Substitutions in an antibody Fv modelled against BolA

The starting design was an antibody Fv that sat mainly against a helix near the N-terminus of metazoan BolA. Every structure and binding effect described here was computed, not measured.

Target: MAAETELELEIKKKLTDQLEPTHIELKDISGGCGKSFEVLIVSEKFKDKPLLERHRLVNGILSEEIKLLHAFSQKTYTPEQWHKMNN

Starting design: VH: EVQLVQSGAEVKKPGESLKISCKGSGYTFTSRIIGWVRQMPGKGLEWMGDILIYFGIATYSEKFKVQVTISADKSISTAYLQWSSLKASDTAMYYCARAEGVSSRTYTIYFAYWGQGTLVTVSS VL: DIVMTQTPLSLSVTPGQPASISCRSSQSSLYLPGDKNLHWYLQKPGQSPQLLIYKVSSRASGVPDRFSGSGSGTDFTLKISRVEAEDVGVYYCSQQRATRITFGQGTKVEIK

Backbone model:
Amino acid sequence: MAAETELELEIKKKLTDQLEPTHIELKDISGGCGKSFEVLIVSEKFKDKPLLERHRLVNGILSEEIKLLHAFSQKTYTPEQWHKMNN
Amino acid sequence: EVQLVQSGAEVKKPGESLKISCKGSGYTFTSRIIGWVRQMPGKGLEWMGDILIYFGIATYSEKFKVQVTISADKSISTAYLQWSSLKASDTAMYYCARAEGVSSRTYTIYFAYWGQGTLVTVSS
Amino acid sequence: DIVMTQTPLSLSVTPGQPASISCRSSQSSLYLPGDKNLHWYLQKPGQSPQLLIYKVSSRASGVPDRFSGSGSGTDFTLKISRVEAEDVGVYYCSQQRATRITFGQGTKVEIK
């Protein structure tokens, strides 16, 4: 329990440090087991990057943490994309 | 109750190494993120960096990232601030502080609990 | 990194009168309006800093309601509706951008 909570914190910290997101959400998709996550990231650093490249970037940042997970999925947006979705 | 206890005051000479500590304790809770804050004599607060104790991953202020090393020992909930070669300009009060505020939705922290401070004096 | 500018740097207040401290950042927060990562600390004479206001306007535990925070974007304000003797000290704002934190230079509040 505590180790899984620390893993969530670490994931957020690394993504925030490297991607400087305008918005970030981390959702436990394992029903509370803490081993499967979906992350939603809004960052200018995704501008002009196709989805596959965005996912490779995120996976590279989290290469150590992903090894501790059963499943990991991502939703990646630019701030412009995010704004259009929420207006 | 969360408490942060820092190591005692230090008197050093330029060029010497130093490692100061910050031990977290609480009734049912251990420290997770510890920040280090410098206050030079008569001056304001400066964030030096912070560390997630469990993984030992530190983040540094640009000003301090080549001057100090932030580390931790998770088995004793202790963070460290370390210099390999002190300068007279390192004379200051150093506080550790424990962050709160991180949620599943954002990475936003603020320092709710502070240590008593460690005075470091570096003079020839 | 961001620069946080506080005004005034020193403030001398008659007991019972209001006080207002301004904090301006060189850049707005990266987070959208709901994330409010501007905080206020008080360092009383001879003491460690203590959290006063977090997330712009939320008072920390034990902080009297005569303290209030407001603001958005790059401009933030701490108000003390009636200054008391125990309010003496140096007030600092701080803001976070990404993982990095910056303090303002401080505002010394004294009783005259």

Numbering is sequential along each chain; binder residues carry VH or VL, and unprefixed residues are BolA's. VH R32, I33, L52, V102 and Y107 gathered around BolA L9. VH R32 formed a salt bridge with E6, as did VH D50 with K13. Farther along, VL T99 hydrogen-bonded to D17, and VL L30 and A98 rested against E20.

1. Variant VH L52->Y with VH R105->L showed a large predicted loss in affinity and was dropped. VH L52 had lain against L9 and E10, while VH R105 only grazed K12 and I24. The mutant could not be placed reliably. Tyrosine may have crowded the helix, but neither substitution was tested alone.

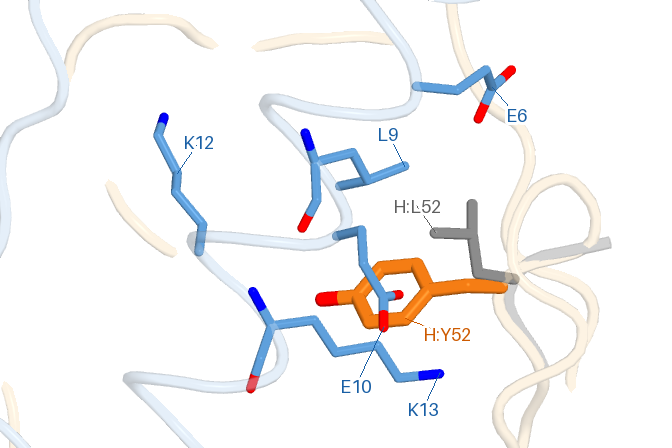
VH L52->Y is overlaid on the parent's pose, with the old side chain gray, the new one orange and BolA residues, including L9, E10 and K13, blue. These views use one predicted model apiece and draw its polar contacts as dashes; the text counts only contacts that most of the models share.

2. The VH F55->S, VH R105->Y mutant was predicted to bind far more avidly and became the parent sequence. VH F55 had touched E6, L7, E10 and L68; serine kept only E10. VH Y105 lay against H23 and E25 and made a backbone hydrogen bond with I24, while VH L52, I57 and Y107 gained contacts with K13. Either reduced bulk or the new strand contact could have helped.

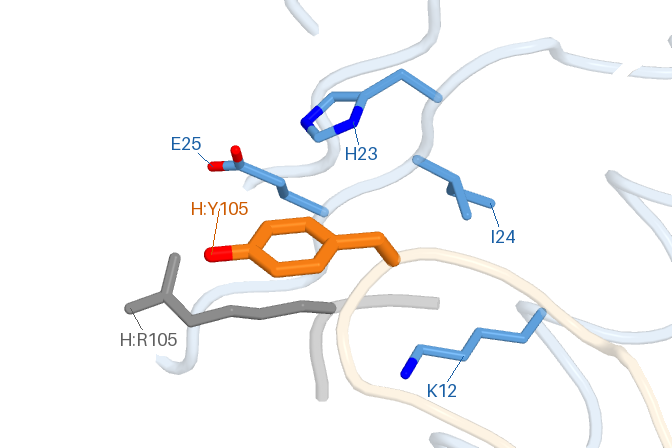
VH R105->Y is shown with BolA K12, H23, I24 and E25.

3. With VH I57->Y, VH Y105->R and VL P33->N, predicted engagement was enhanced, and all three were carried forward. VH I57 had touched E10 and K13; tyrosine lay along K13 and K14 and hydrogen-bonded to D17, chemistry suited to a ring tipped with a hydroxyl. VH R105 traded tyrosine's contacts for an E25 salt bridge, and VL position 33 made no steady contact either way. Backbone bonds formed from VH S104 to L26 and VL L32 to T22, while VH R32 lost its bond to E4's backbone. Individual contributions were unresolved.

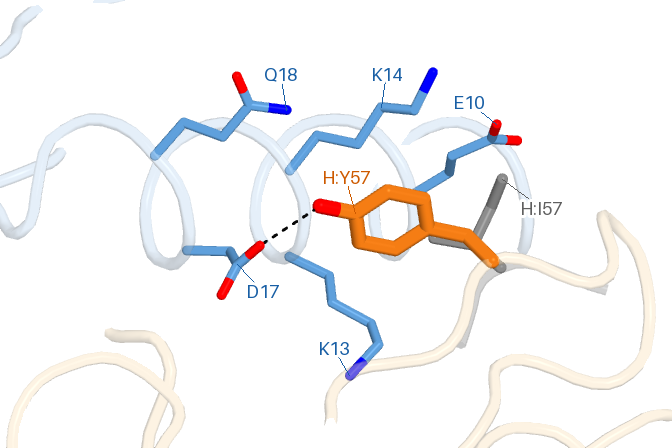
VH I57->Y is shown with BolA E10, K13, K14 and D17.

4. Variant VH S55->I with VL L32->S lost predicted affinity and was set aside. Isoleucine pressed on E10, which serine had only brushed, and the salt bridge from VH R32 to E6 disappeared. VL S32 kept the backbone bond to T22, making bulk at VH position 55 the likelier cause.

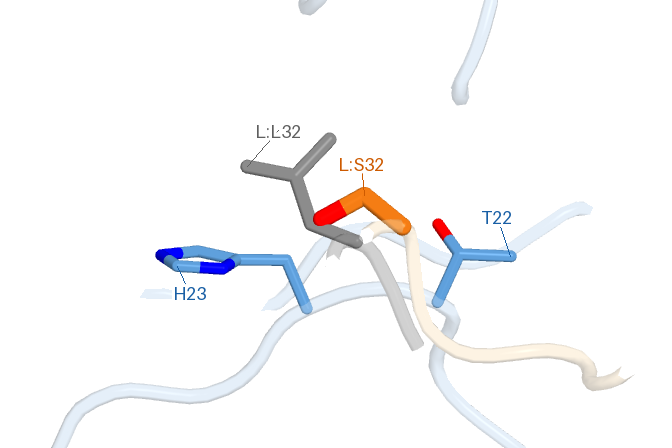
VL L32->S is shown with BolA T22 and H23.

5. The VL L32->K mutant was expected to bind much like the parent sequence, which was retained. The backbone bond to T22 faded to a glancing contact, suggesting that it contributed little.

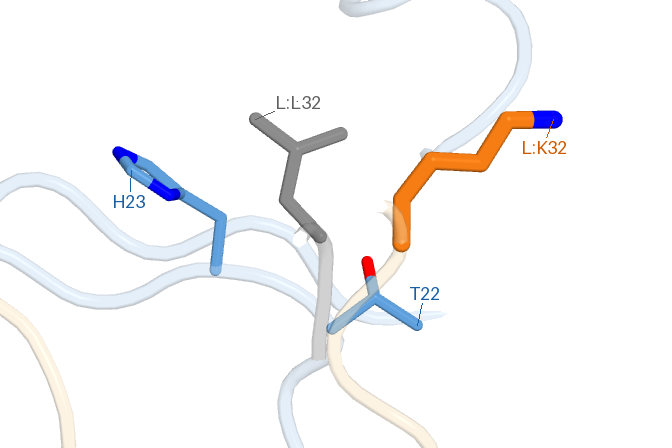
VL L32->K is shown with BolA T22 and H23.

6. With VL Y31->Q and VL L32->S, modelled engagement was preserved, and the parent sequence stood. VL Y31 had skimmed T16, P21 and T22; glutamine skimmed the latter two, and serine kept the T22 backbone bond. VH R32 regained its bond to E4's backbone, while VH Y107 lost its bond to K13. This result further implicated VH S55->I in mutant 4.

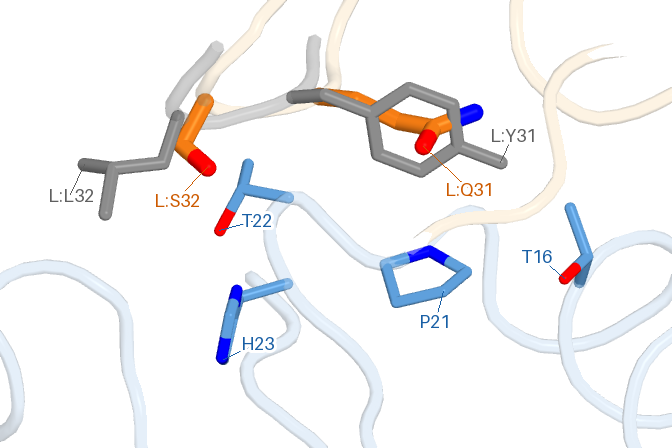
VL Y31->Q and VL L32->S are shown with BolA T16, P21, T22 and H23.

7. Variant VH T59->Y suffered a large computed loss in affinity and was dropped. Threonine had hydrogen-bonded to K13; with tyrosine, no dependable complex emerged. The ring probably fitted poorly among the existing neighbours.

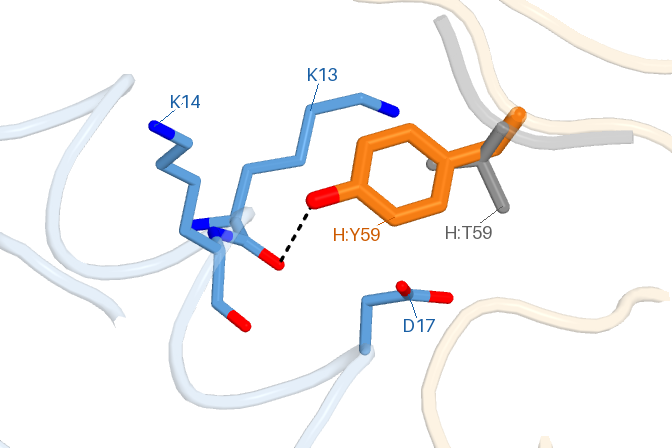
VH T59->Y is shown with BolA K13, K14 and D17.

8. The VH D50->R, VL A98->T mutant was predicted to bind far less avidly and was discarded. VH D50 had paired with K13, and VL A98 had touched E20. The new binding mode was uncertain. Facing K13 with a positive charge was a plausible cause, though threonine may have contributed.

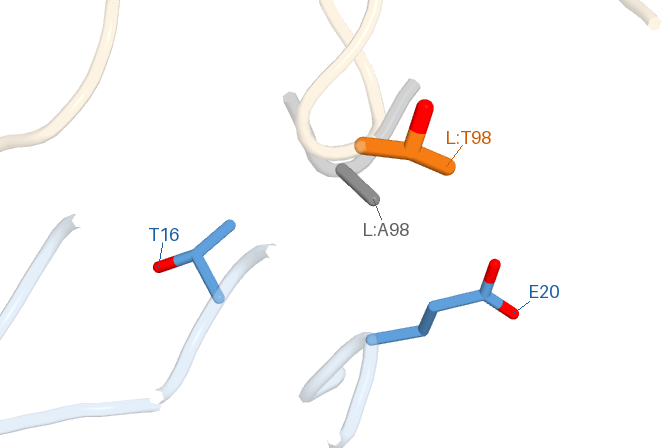
VL A98->T is overlaid on the parent's pose beside BolA T16 and E20.

9. With VH R32->M, predicted engagement was about the same, and arginine was kept. Arginine had contacted E6 and L9 and formed a salt bridge with E6, whereas methionine scarcely reached E6. Those contacts appeared dispensable in this parent sequence.

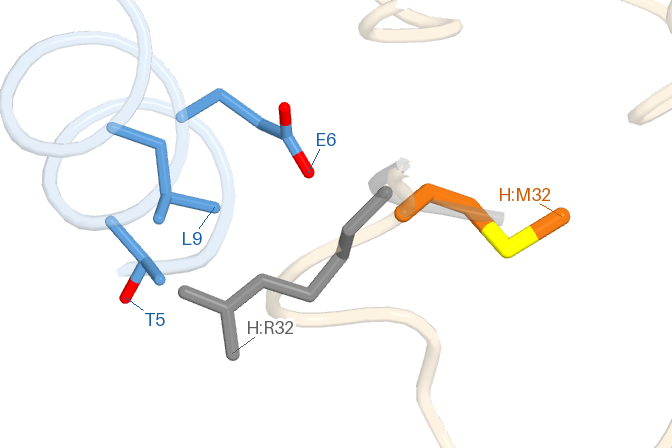
VH R32->M is shown with BolA T5, E6 and L9.

10. Variant VH S31->Y, VH S103->E and VH Y107->S showed a steep predicted fall in affinity and was dropped. VH S31 had grazed E6, VH S103 had made a backbone hydrogen bond to K12, and VH Y107 had covered K12, K13 and T16 while bonding to K13. No reliable placement was found. Losing that ring may have mattered, but the effects were not separated.

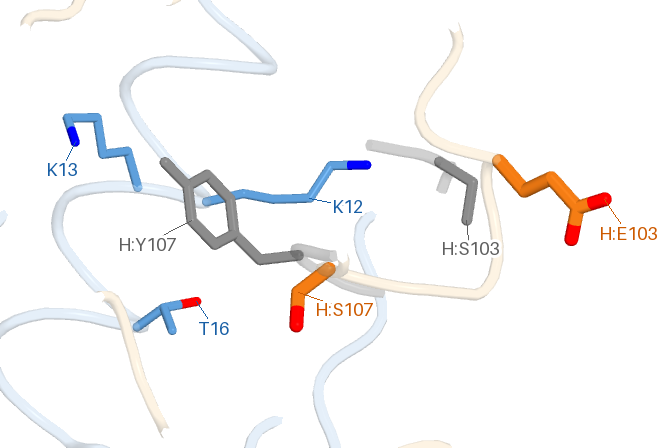
VH Y107->S and VH S103->E are overlaid on the parent's pose beside BolA K12, K13 and T16.

11. The VL Y31->F, VL L32->V, VL T99->E mutant was expected to bind far more weakly and was not kept. The first two positions, near T22, had tolerated other substitutions, whereas VL T99 had touched T16 and hydrogen-bonded to D17. Glutamate may have been repelled by D17, though there was no trustworthy structure to confirm it.

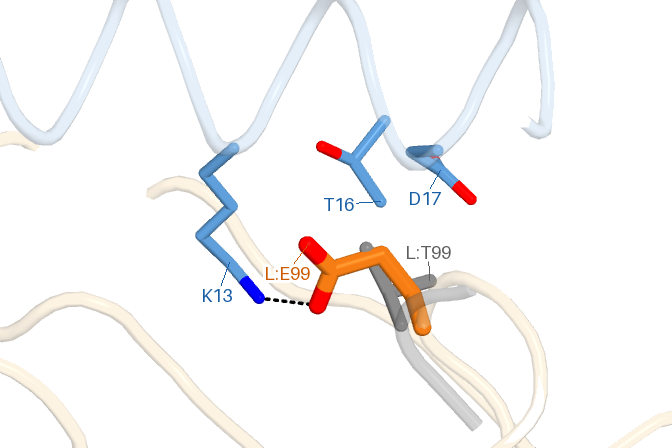
VL T99->E is shown with BolA K13, T16 and D17.

12. With VH G101->R, predicted engagement was greatly enhanced, and this became the parent sequence. Glycine had made no lasting contact. Arginine lay against L9 and formed a salt bridge with E4, apparently outweighing its closeness to the positive K12. VH R32 also paired with E4, and VH D50 and Y57 gained backbone hydrogen bonds to K13. In exchange, VH T59 lost its bond to K13, VH V102 its contact with L9, and VH S103 its bond to K12.

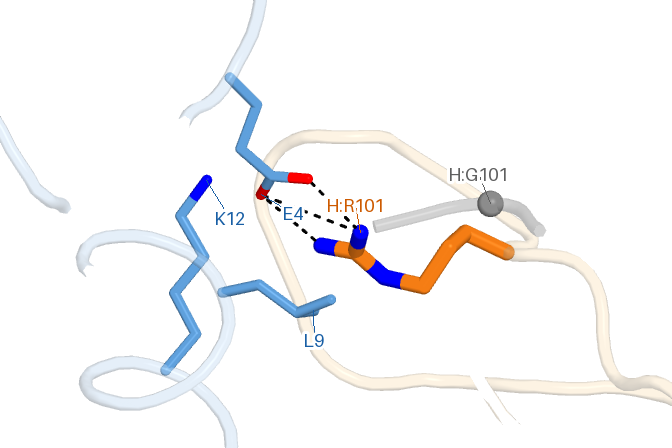
VH G101->R is shown with BolA E4, L9 and K12.

13. Variant VH Y54->S with VH R101->L lost computed affinity and was set aside. Serine kept tyrosine's contact with E6 and added a hydrogen bond. Leucine still touched L9 and removed the like charge near K12, but gave up the E4 salt bridge, the likelier source of the loss.

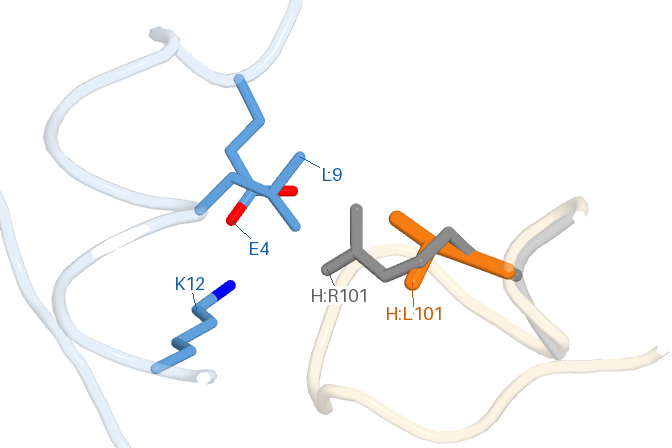
VH R101->L is shown with BolA E4, L9 and K12.

14. The VH R101->L, VL S29->L mutant was predicted to bind far less avidly and was dropped. VH L101 again kept L9 without E4. This time VH R32 also lost E4, and VH D50 and Y57 lost their backbone bonds to K13, although VH T59 and Y107 regained interactions. VL position 29 had no steady contact before or after, so its own contacts did not explain the steeper fall.

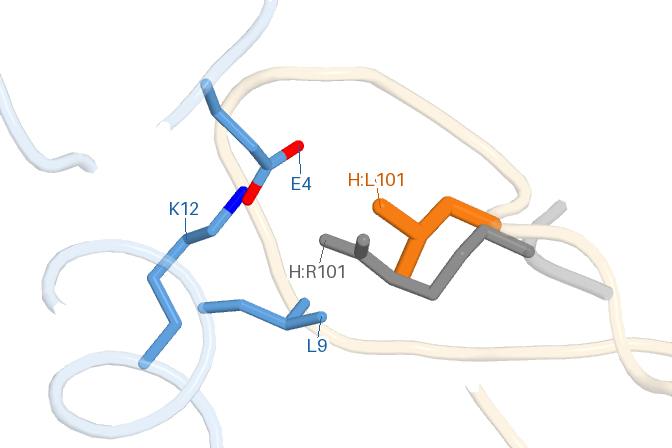
VH R101->L is shown beside BolA E4, L9 and K12.

15. With VH Y54->V, modelled engagement was preserved, and the parent sequence stood. Valine rested against E6 as tyrosine had, suggesting that the ring was unnecessary.

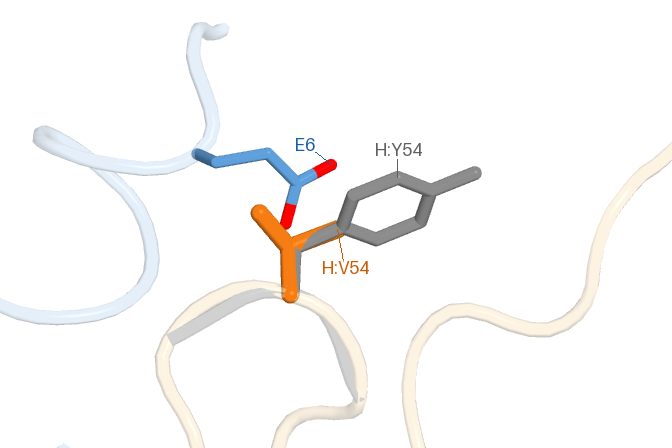
VH Y54->V is shown with BolA E6.

16. Variant VH R101->K with VH Y107->F showed a predicted loss in affinity and was not kept. Lysine reproduced arginine's contacts, and phenylalanine added K12 and T16 to tyrosine's L9 and K13. Despite other gains, VH R32 lost E4, and VH D50 and Y57 lost their backbone bonds to K13. Arginine's broader charged group may have supported that network, but the missing hydroxyl could also have mattered.

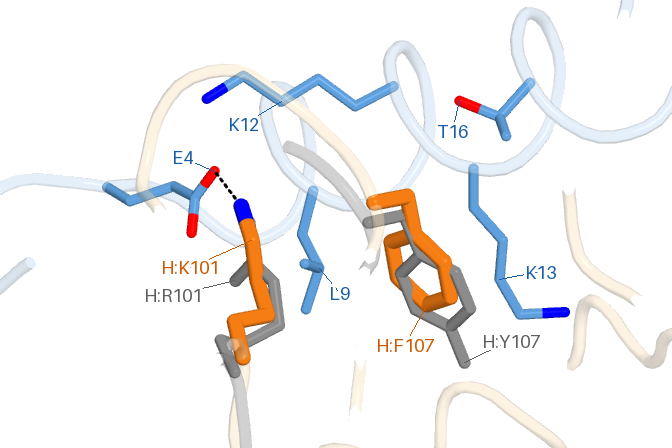
VH R101->K and VH Y107->F are shown with BolA E4, L9, K12, K13 and T16.

17. The VH Y57->D, VH T59->Y mutant was expected to bind far less avidly and was dropped. VH Y57 had lain along K13 and K14 and hydrogen-bonded to D17 and Q18. Aspartate kept a backbone bond to K13 but sat against the like-charged E10. VH Y59 touched K13 and D17 as threonine had. Repulsion and lost packing plausibly contributed, although VH T59->Y had already been costly alone.

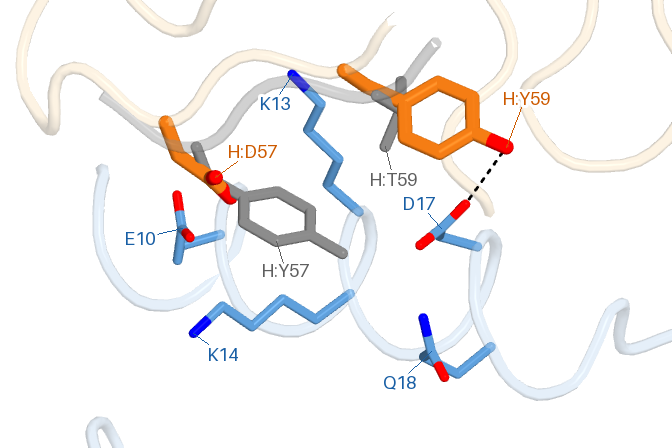
VH Y57->D and VH T59->Y are shown with BolA E10, K13, K14, D17 and Q18.

The best design overall was mutant 12, confidently modelled and predicted to bind far better than the start. It carried VH F55->S, VH I57->Y, VH G101->R and VL P33->N.

Final design: VH: EVQLVQSGAEVKKPGESLKISCKGSGYTFTSRIIGWVRQMPGKGLEWMGDILIYSGYATYSEKFKVQVTISADKSISTAYLQWSSLKASDTAMYYCARAERVSSRTYTIYFAYWGQGTLVTVSS VL: DIVMTQTPLSLSVTPGQPASISCRSSQSSLYLNGDKNLHWYLQKPGQSPQLLIYKVSSRASGVPDRFSGSGSGTDFTLKISRVEAEDVGVYYCSQQRATRITFGQGTKVEIK

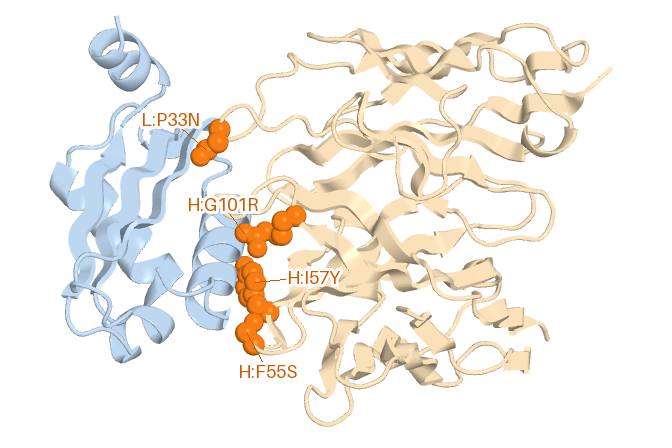
The final complex is shown with BolA pale blue, the binder pale orange and side chains that differ from the start as orange spheres.

The predictions favored a binder that enclosed L9 and K13 and complemented the surrounding acidic residues. The clearest evidence, from single substitutions, supported arginine at VH 101, reaching across L9 to E4, and threonine over tyrosine at VH 59. Combined substitutions suggested an acid at VH 50 for K13, leucine at VH 52, a small residue at VH 55, tyrosines at VH 57 and VH 107 along the lysines, and a neutral hydrogen-bond donor at VL 99 for D17. VL N33 ultimately bonded with T22, H23 and I24, though its contribution was never isolated. VH 32, VH 54, VL 31 and VL 32 tolerated some variation. The predictions argued against added bulk at VH 52, VH 55 and VH 59, positive charge at VH 50, and acids at VH 57 or VL 99.